# Fitting a nanobody to the helix and strands of a DUF4286 protein

The surface this nanobody covers on its target, a DUF4286 family protein, combines a helical stretch with neighbouring strands. It offers a mix of aromatic, aliphatic and polar side chains.

Target sequence: MLIYNTTFQVDDAVHDNFLIWIKESYIPEVQKHGTLKAPRICRILSHRDDGSSYSLQWEVESSGLLHRWHMEQGVRLNDELTKIFKDKVVGFPTLMEIVE

Starting nanobody: AVQLQASGGGFVQPGGSLRLSCAASGFNFFFYFMGWFRQAPGKEREFVSAIRALEGTTYYADSVKGRFTISRDNSKNTVYLQMNSLRAEDTATYYCARTEFRDDDGVYIPEEYDVWGQGTQVTVSS

Folding the sequences together gives this model.
């Protein structure tokens, strides 16, 4: 079981629109695909002068399945994010293994 | 625009070291395999090393195993090739490239890579 995390840096100018989009469009659309599961979105508690940071985490069974999701859905969804928010939202992906 | 910019080449004596960098822009670097290839004058382009997207599994040509180390920094959209114990036969133009393919056999095949950097010259001479 792996965790696919994206850390979003979100400019104040688009903050409310980003939260609406991520919760009402992005997360439901990814859930419909069924490969990424158990979404968790968290605000990262930090000091930024120009915005807020959020972590969106998904559970995925393997890196192979994550890559397939990227090809089938992720490319299009990332293009939509860029079209809507341009440089005011930037995502930094990481892939993690649960070591509990 | 999708771009790859290779740098870090130069002249070095046999046994020396160099570190190549390849800066990527215009695409979601995290999801792409990155590879290094090289071409000496009069020879065909040959595979040197590759690193998988996501979990970062590494691949090496037999001729460079134990001497070269590929790595990636997803926060800088950059792939690196640390070249140690350099030999005269390592003299070539080194190219970085990207591919979406996850097939281990395809990682060695230049035709499976869709975007190429312009290359950086490495010359190993006494």
């Amino acid at each position: 079981m792996l965790i696919y995390n994206t850390t979003f840096q979100v400019d104040d100018a688009v903050h409310d629109n980003f939260l609406i989009w991520i919760k009402e469009s992005y997360i439901p659309e990814v859930q419909k695909h069924g490969t990424l599961k158990a979404p968790r979105i968290c605000r990262i508690l930090s000091h930024r002068d120009d915005g807020s940071s959020y972590s969106l985490q998904w559970e995925v069974e393997s890196s192979g399945l994550l890559h397939r999701w990227h090809m089938e859905q992720g490319v299009r969804l990332n293009d939509e994010l860029t079209k809507i928010f341009k440089d005011k939202v930037v995502g930094f992906p990481t892939l993690m293994e649960i070591v509990e | 625009a999708v771009q790859l910019q290779a740098s870090g080449g130069g002249f070095v004596q046999p046994g020396g070291s160099l570190r190549l960098s390849c800066a990527a822009s215009g695409f979601n670097f995290f999801f792409y395999f990155m590879g290094w290839f090289r071409q000496a004058p009069g020879k065909e382009r040959e595979f040197v090393s590759a690193i998988r997207a996501l979990e970062g599994t590494t691949y090496y040509a037999d001729s460079v195993k134990g001497r070269f180390t590929i790595s990636r920094d997803n926060s800088k959209n950059t792939v690196y090739l640390q070249m140690n114990s350099l030999r005269a036969e390592d003299t070539a133009t080194y190219y970085c490239a990207r591919t979406e393919f996850r097939d281990d056999d395809g990682v060695y095949i230049p035709e499976e890579y869709d975007v190429w950097g312009q290359g950086t010259q490495v010359t190993v001479s006494s």

Every structure and binding change here comes from a computational model that predicts and scores interfaces, not from measurement. Each step makes substitutions in the best design so far and is compared with it. Numbering runs sequentially along each chain, not by an antibody scheme.

## Across the binding loops, CDR1 to CDR3

Step 1. What does F31→Y + L54→W do to predicted affinity?

Result: It reduces it. Neither the start nor this variant can be placed reliably on the target, so contacts cannot explain why an added hydroxyl in CDR1 and a bulky ring in CDR2 fare worse. The start stays.

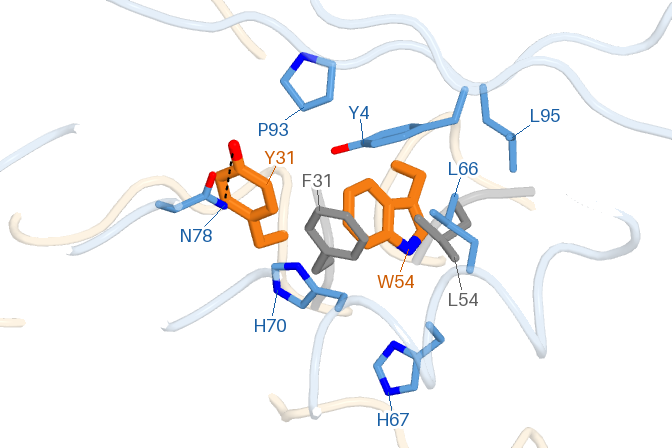
F31→Y + L54→W near target Y4, L66, H67 and H70, with old side chains gray, new ones orange and target residues blue. Throughout, dashed lines are the polar contacts of just the one model drawn; some don't hold up in repeat predictions, and the text doesn't count them.

Step 2. Is F31→V + E100→D expected to increase affinity?

Result: No, a decrease is expected. Both side chains shrink, and position 31 loses its ring. The binding geometry remains uncertain, leaving the cause open, and the start is kept.

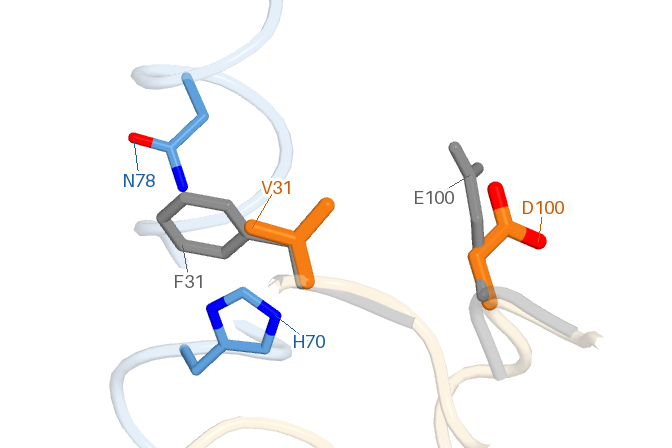
F31→V + E100→D near target H70 and N78, with the old binder laid onto the new pose.

Step 3. Does F31→W + R102→Y gain or lose predicted affinity?

Result: It gains affinity in the model, and both substitutions carry forward. A defined pose emerges, with binder W31 against target Y4, L66 and H70, and binder Y102 against target M71. Broad aromatic rings plausibly cover these hydrophobic and aromatic groups well, though neither substitution can take sole credit.

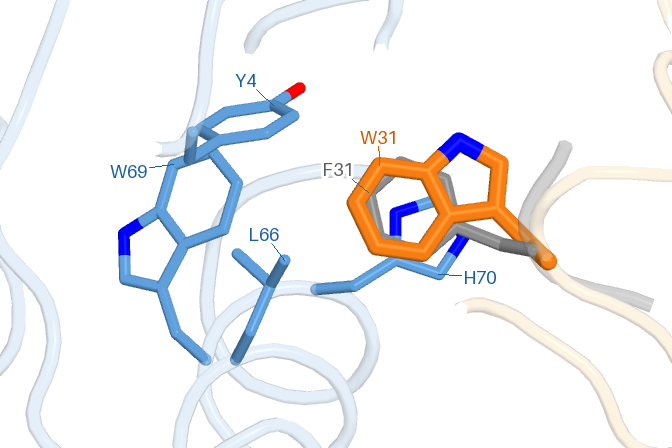
F31→W beside target Y4, L66, W69 and H70.

Step 4. Is W31→F + E100→T + F101→T an upgrade for predicted binding?

Result: No, it is a sideways move and is not kept. Binder F31 meets the same target residues as tryptophan, and T100 still meets target M71. Binder T101 grazes target H67, while binder Y32 picks up target M71. A smaller ring at 31 seems adequate in this combination.

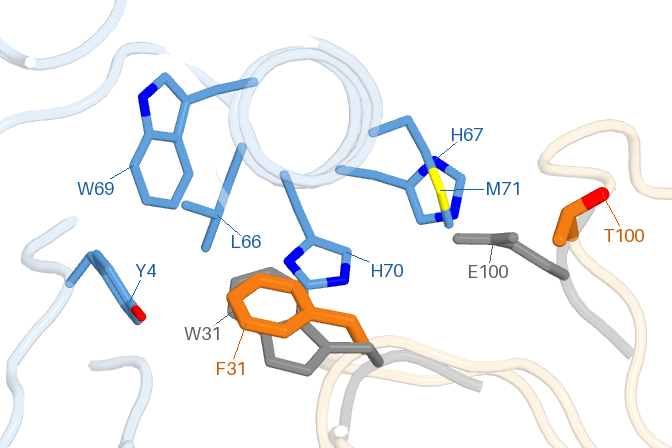
W31→F + E100→T among target Y4, L66, H70 and M71.

Step 5. How does L54→Y + E100→D + F101→R alter the modelled interaction?

Result: It enhances it, and all three carry forward. Binder Y54 keeps leucine's contacts with target S63, L66 and H67, reaches target L95 and hydrogen bonds to H67. Binder D100 stays against target M71 and adds a backbone hydrogen bond to target H67, which binder R101 just brushes. Binder Y32 also gains contact with target M71. Better polar pairing around the histidine may contribute, but the substitutions cannot be separated.

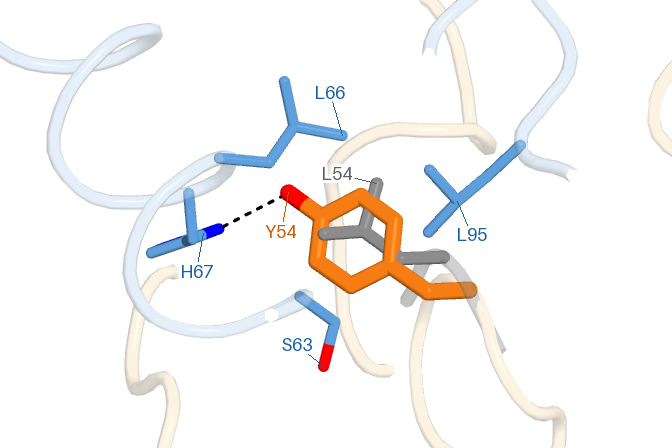
L54→Y beside target S63, L66, H67 and L95.

## Where the helix meets the strands

Step 6. What does W31→N + Y54→Q do to predicted affinity?

Result: It reduces it sharply, so the step 5 design stays. There, binder W31 lies against target Y4, L66, W69 and H70 and makes a backbone hydrogen bond to target H67. With polar amides replacing both rings, the pose becomes unreliable, probably because too much hydrophobic surface is gone.

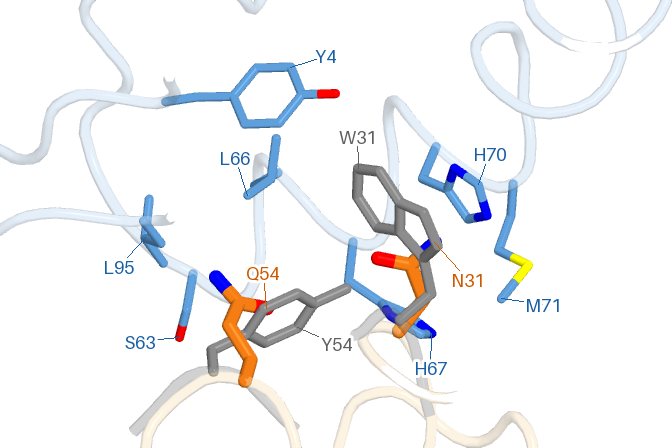
W31→N + Y54→Q laid onto the earlier pose, near target Y4, L66, H67 and H70.

Step 7. Is F30→I + E55→R expected to increase affinity?

Result: No, a large decrease is expected, and the pair is dropped. Binder F30 covers target Y4, L66, P93, T94 and L95, while binder E55 hydrogen bonds to target S63. The variant has no dependable placement. Branched isoleucine may fit the strands less well than a flat ring, or the charge reversal may upset the serine contact.

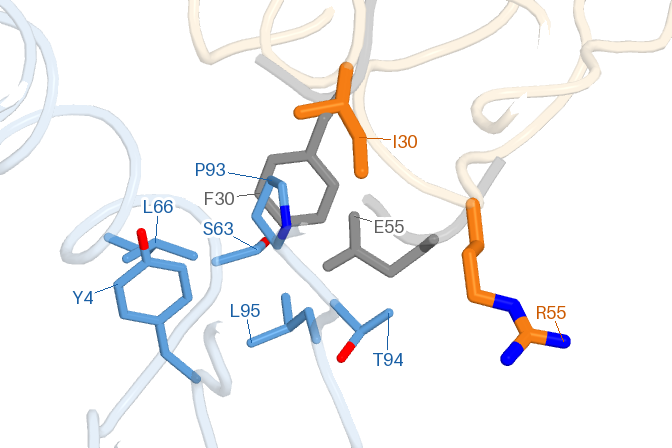
F30→I + E55→R laid onto the earlier pose, near target Y4, S63, P93 and L95.

## Along the helical face

Step 8. Does Y32→F + R101→Y gain or lose predicted affinity?

Result: It loses a great deal and is set aside. Beforehand, binder Y32 rests on target M71 and binder R101 only skims target H67. Removing a hydroxyl and a positive charge leaves the pose unresolved, an effect these modest contacts do not explain.

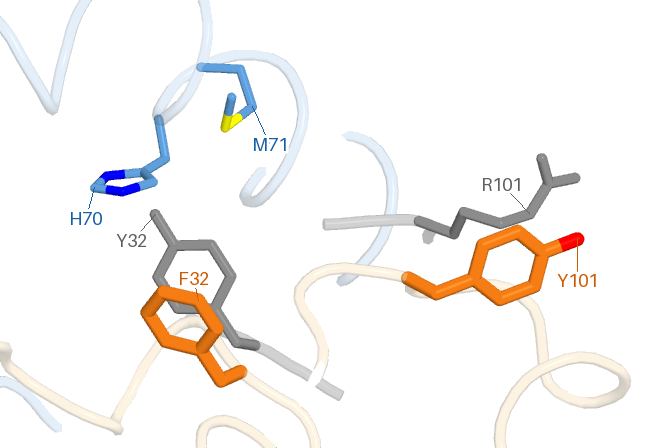
Y32→F + R101→Y near target H70 and M71.

Step 9. Is R52→Q + D100→F an upgrade for predicted binding?

Result: No, it is a major downgrade and is not kept. Binder R52 has no consistent target partner, whereas binder D100 sits by target H67 and M71. The variant finds no clear pose. A bulky ring at 100 might disturb the backbone hydrogen bond, though R52 could matter indirectly.

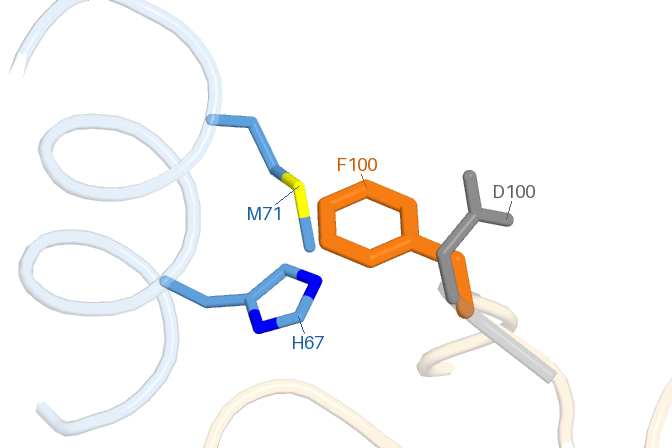
D100→F laid onto the earlier pose, beside target H67 and M71.

Step 10. How does W31→F + E55→F alter the modelled interaction?

Result: It greatly diminishes it, and neither substitution stays. The ring at 31 shrinks, position 55 loses the carboxylate suited to target S63, and the placement turns uncertain. Since F31 is tolerated in step 4, suspicion falls on E55→F, although the backgrounds differ.

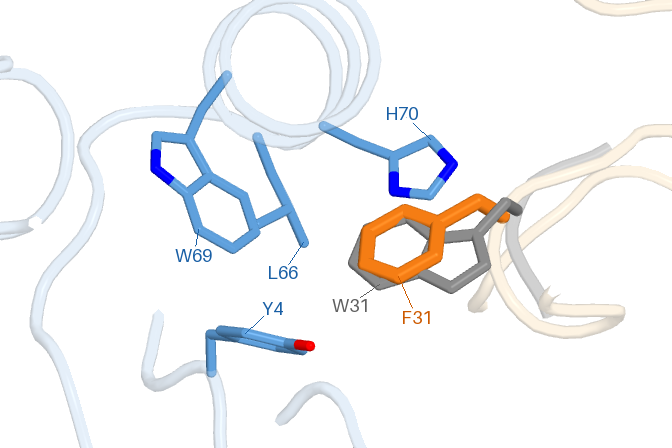
W31→F beside target Y4, L66, W69 and H70.

Step 11. What does Y54→F + D100→G do to predicted affinity?

Result: It reduces it steeply, and the pair is discarded. Both outgoing residues hydrogen bond to target H67, and no trustworthy pose remains without them. Phenylalanine lacks tyrosine's hydroxyl and glycine may loosen CDR3, but this step cannot tell those effects apart.

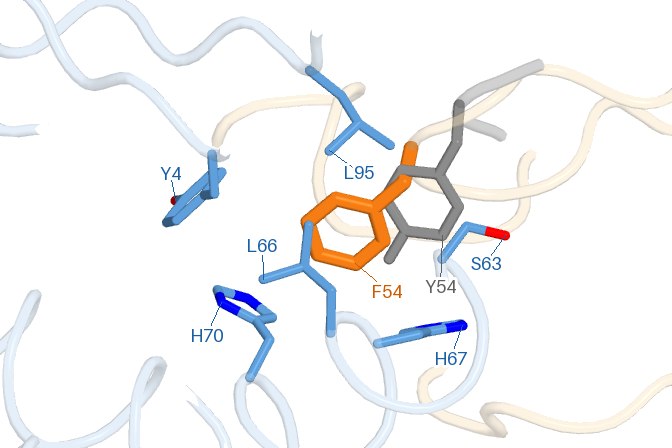
Y54→F near target S63, L66, H67 and L95.

Step 12. Is E55→V + D100→K + Y102→Q expected to increase affinity?

Result: No, a large decrease is expected, and the step 5 design stands. In it, binder Y102 lies over target G64 and H67. Removing that ring along with both hydrogen-bonding acidic residues probably strips several holds on the helix at once, and the model cannot settle on a pose.

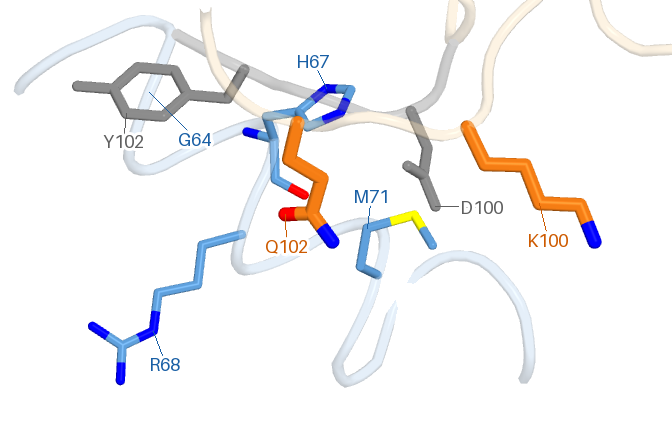
Y102→Q + D100→K near target G64, H67, R68 and M71.

## Around CDR1 and CDR2

Step 13. Does W31→L + Y54→S gain or lose predicted affinity?

Result: It loses heavily and is not carried forward. Both original rings contact target L66, and their replacements yield no reliable pose. Leucine may cover too little of tryptophan's patch, while serine offers little hydrophobic surface.

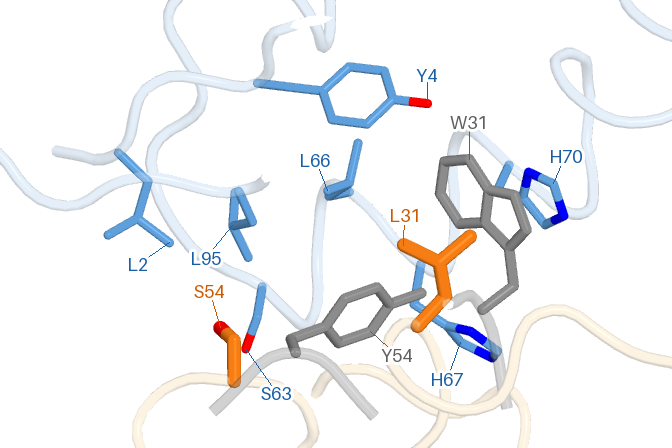
W31→L + Y54→S near target Y4, S63, L66 and H70.

Step 14. Is F33→S + Y54→L an upgrade for predicted binding?

Result: Yes, a large one, and it becomes the best design so far. The contacts do not explain the gain. Binder L54 still meets target S63, L66 and H67 but gives up target L95 and the hydrogen bond to H67, and binder Y32 leaves target M71. Neither residue at binder position 33 consistently touches the target. Serine there might let the loops settle differently, though that is only an inference. Tyrosine at 54 is evidently dispensable in this setting.

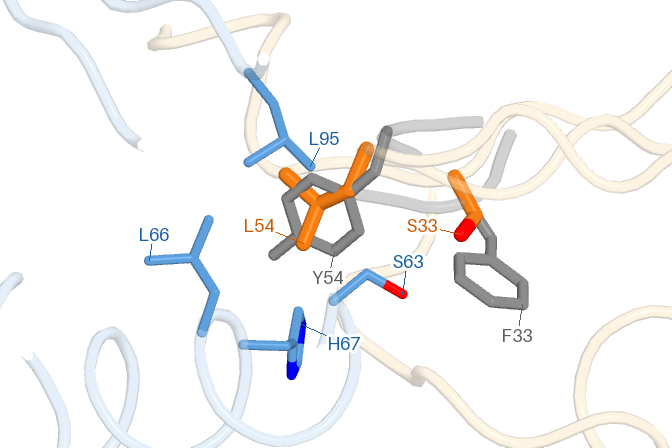
Y54→L + F33→S with target S63, L66, H67 and L95.

Step 15. How does F30→Y + L54→G + Y102→N alter the modelled interaction?

Result: It diminishes it severely, so the step 14 design stays. There, binder F30 covers the target's strands, and binder Y102 lies along target S63, G64 and H67, hydrogen bonding to the serine. The variant's pose is uncertain. Lost packing at 54 and 102 could be responsible, as could the extra hydroxyl at 30.

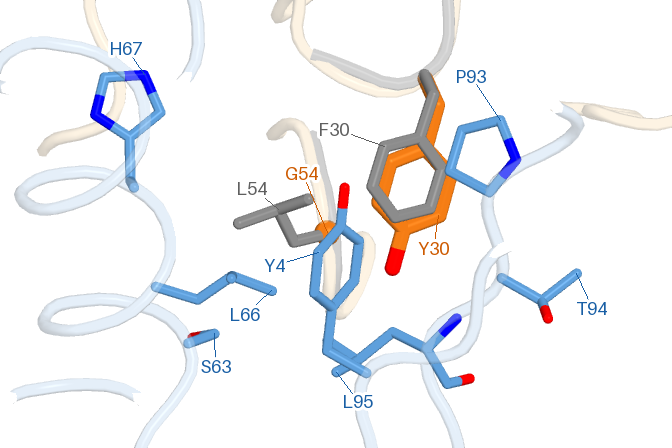
F30→Y + L54→G laid onto the earlier pose, near target Y4, L66, H67 and P93.

Step 16. What does N28→D + F30→L do to predicted affinity?

Result: It reduces it greatly, and the pair is dropped. Where binder F30 spans target Y4, P93, T94 and L95, leucine retains only P93. Binder residue 28 shifts its glancing contact from target P93 to N78. Binder L54 gains target L95, but binder D100 loses its backbone hydrogen bond to target H67. Thinner coverage of the strands is a likely cause, though the new charge may contribute.

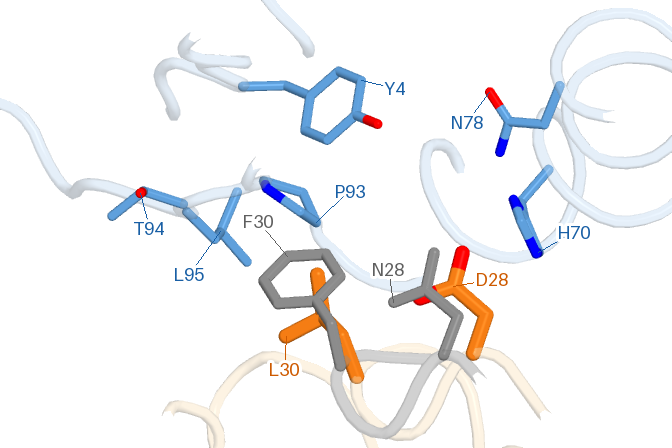
F30→L + N28→D near target Y4, N78, P93, T94 and L95.

## The whole interface

The best design overall comes from step 14 and is predicted to bind far better than the start. It carries F31→W + F33→S + E100→D + F101→R + R102→Y, with position 54 back at leucine.

Final nanobody: AVQLQASGGGFVQPGGSLRLSCAASGFNFFWYSMGWFRQAPGKEREFVSAIRALEGTTYYADSVKGRFTISRDNSKNTVYLQMNSLRAEDTATYYCARTDRYDDDGVYIPEEYDVWGQGTQVTVSS

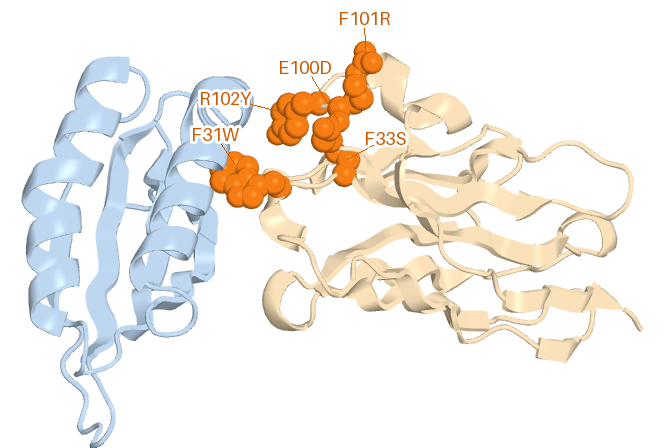
The final complex, with the target pale blue, the binder pale orange and side chains that differ from the start as orange spheres.

The predictions favor two aromatic side chains in CDR1: binder F30 over target Y4, P93, T94 and L95, and binder W31 bridging target Y4 to the helical L66, W69 and H70. In CDR2, they favor hydrophobic bulk at 54 against target S63, L66 and H67, where leucine suffices, and a hydrogen-bonding glutamate at 55 for target S63. In CDR3, they favor aspartate at 100, with its backbone hydrogen bond to target H67, and tyrosine at 102, which covers target G64 and H67 and hydrogen bonds to S63. Binder S33 accompanies a large predicted gain without lasting contact, so positions beside the interface deserve attention too.

Because every step combines substitutions, these preferences depend on context. The predictions disfavor combinations that remove the rings at 30, 31 or 102, put glycine or a polar, nonaromatic residue at 54, replace the glutamate at 55, or place phenylalanine, glycine or lysine at 100.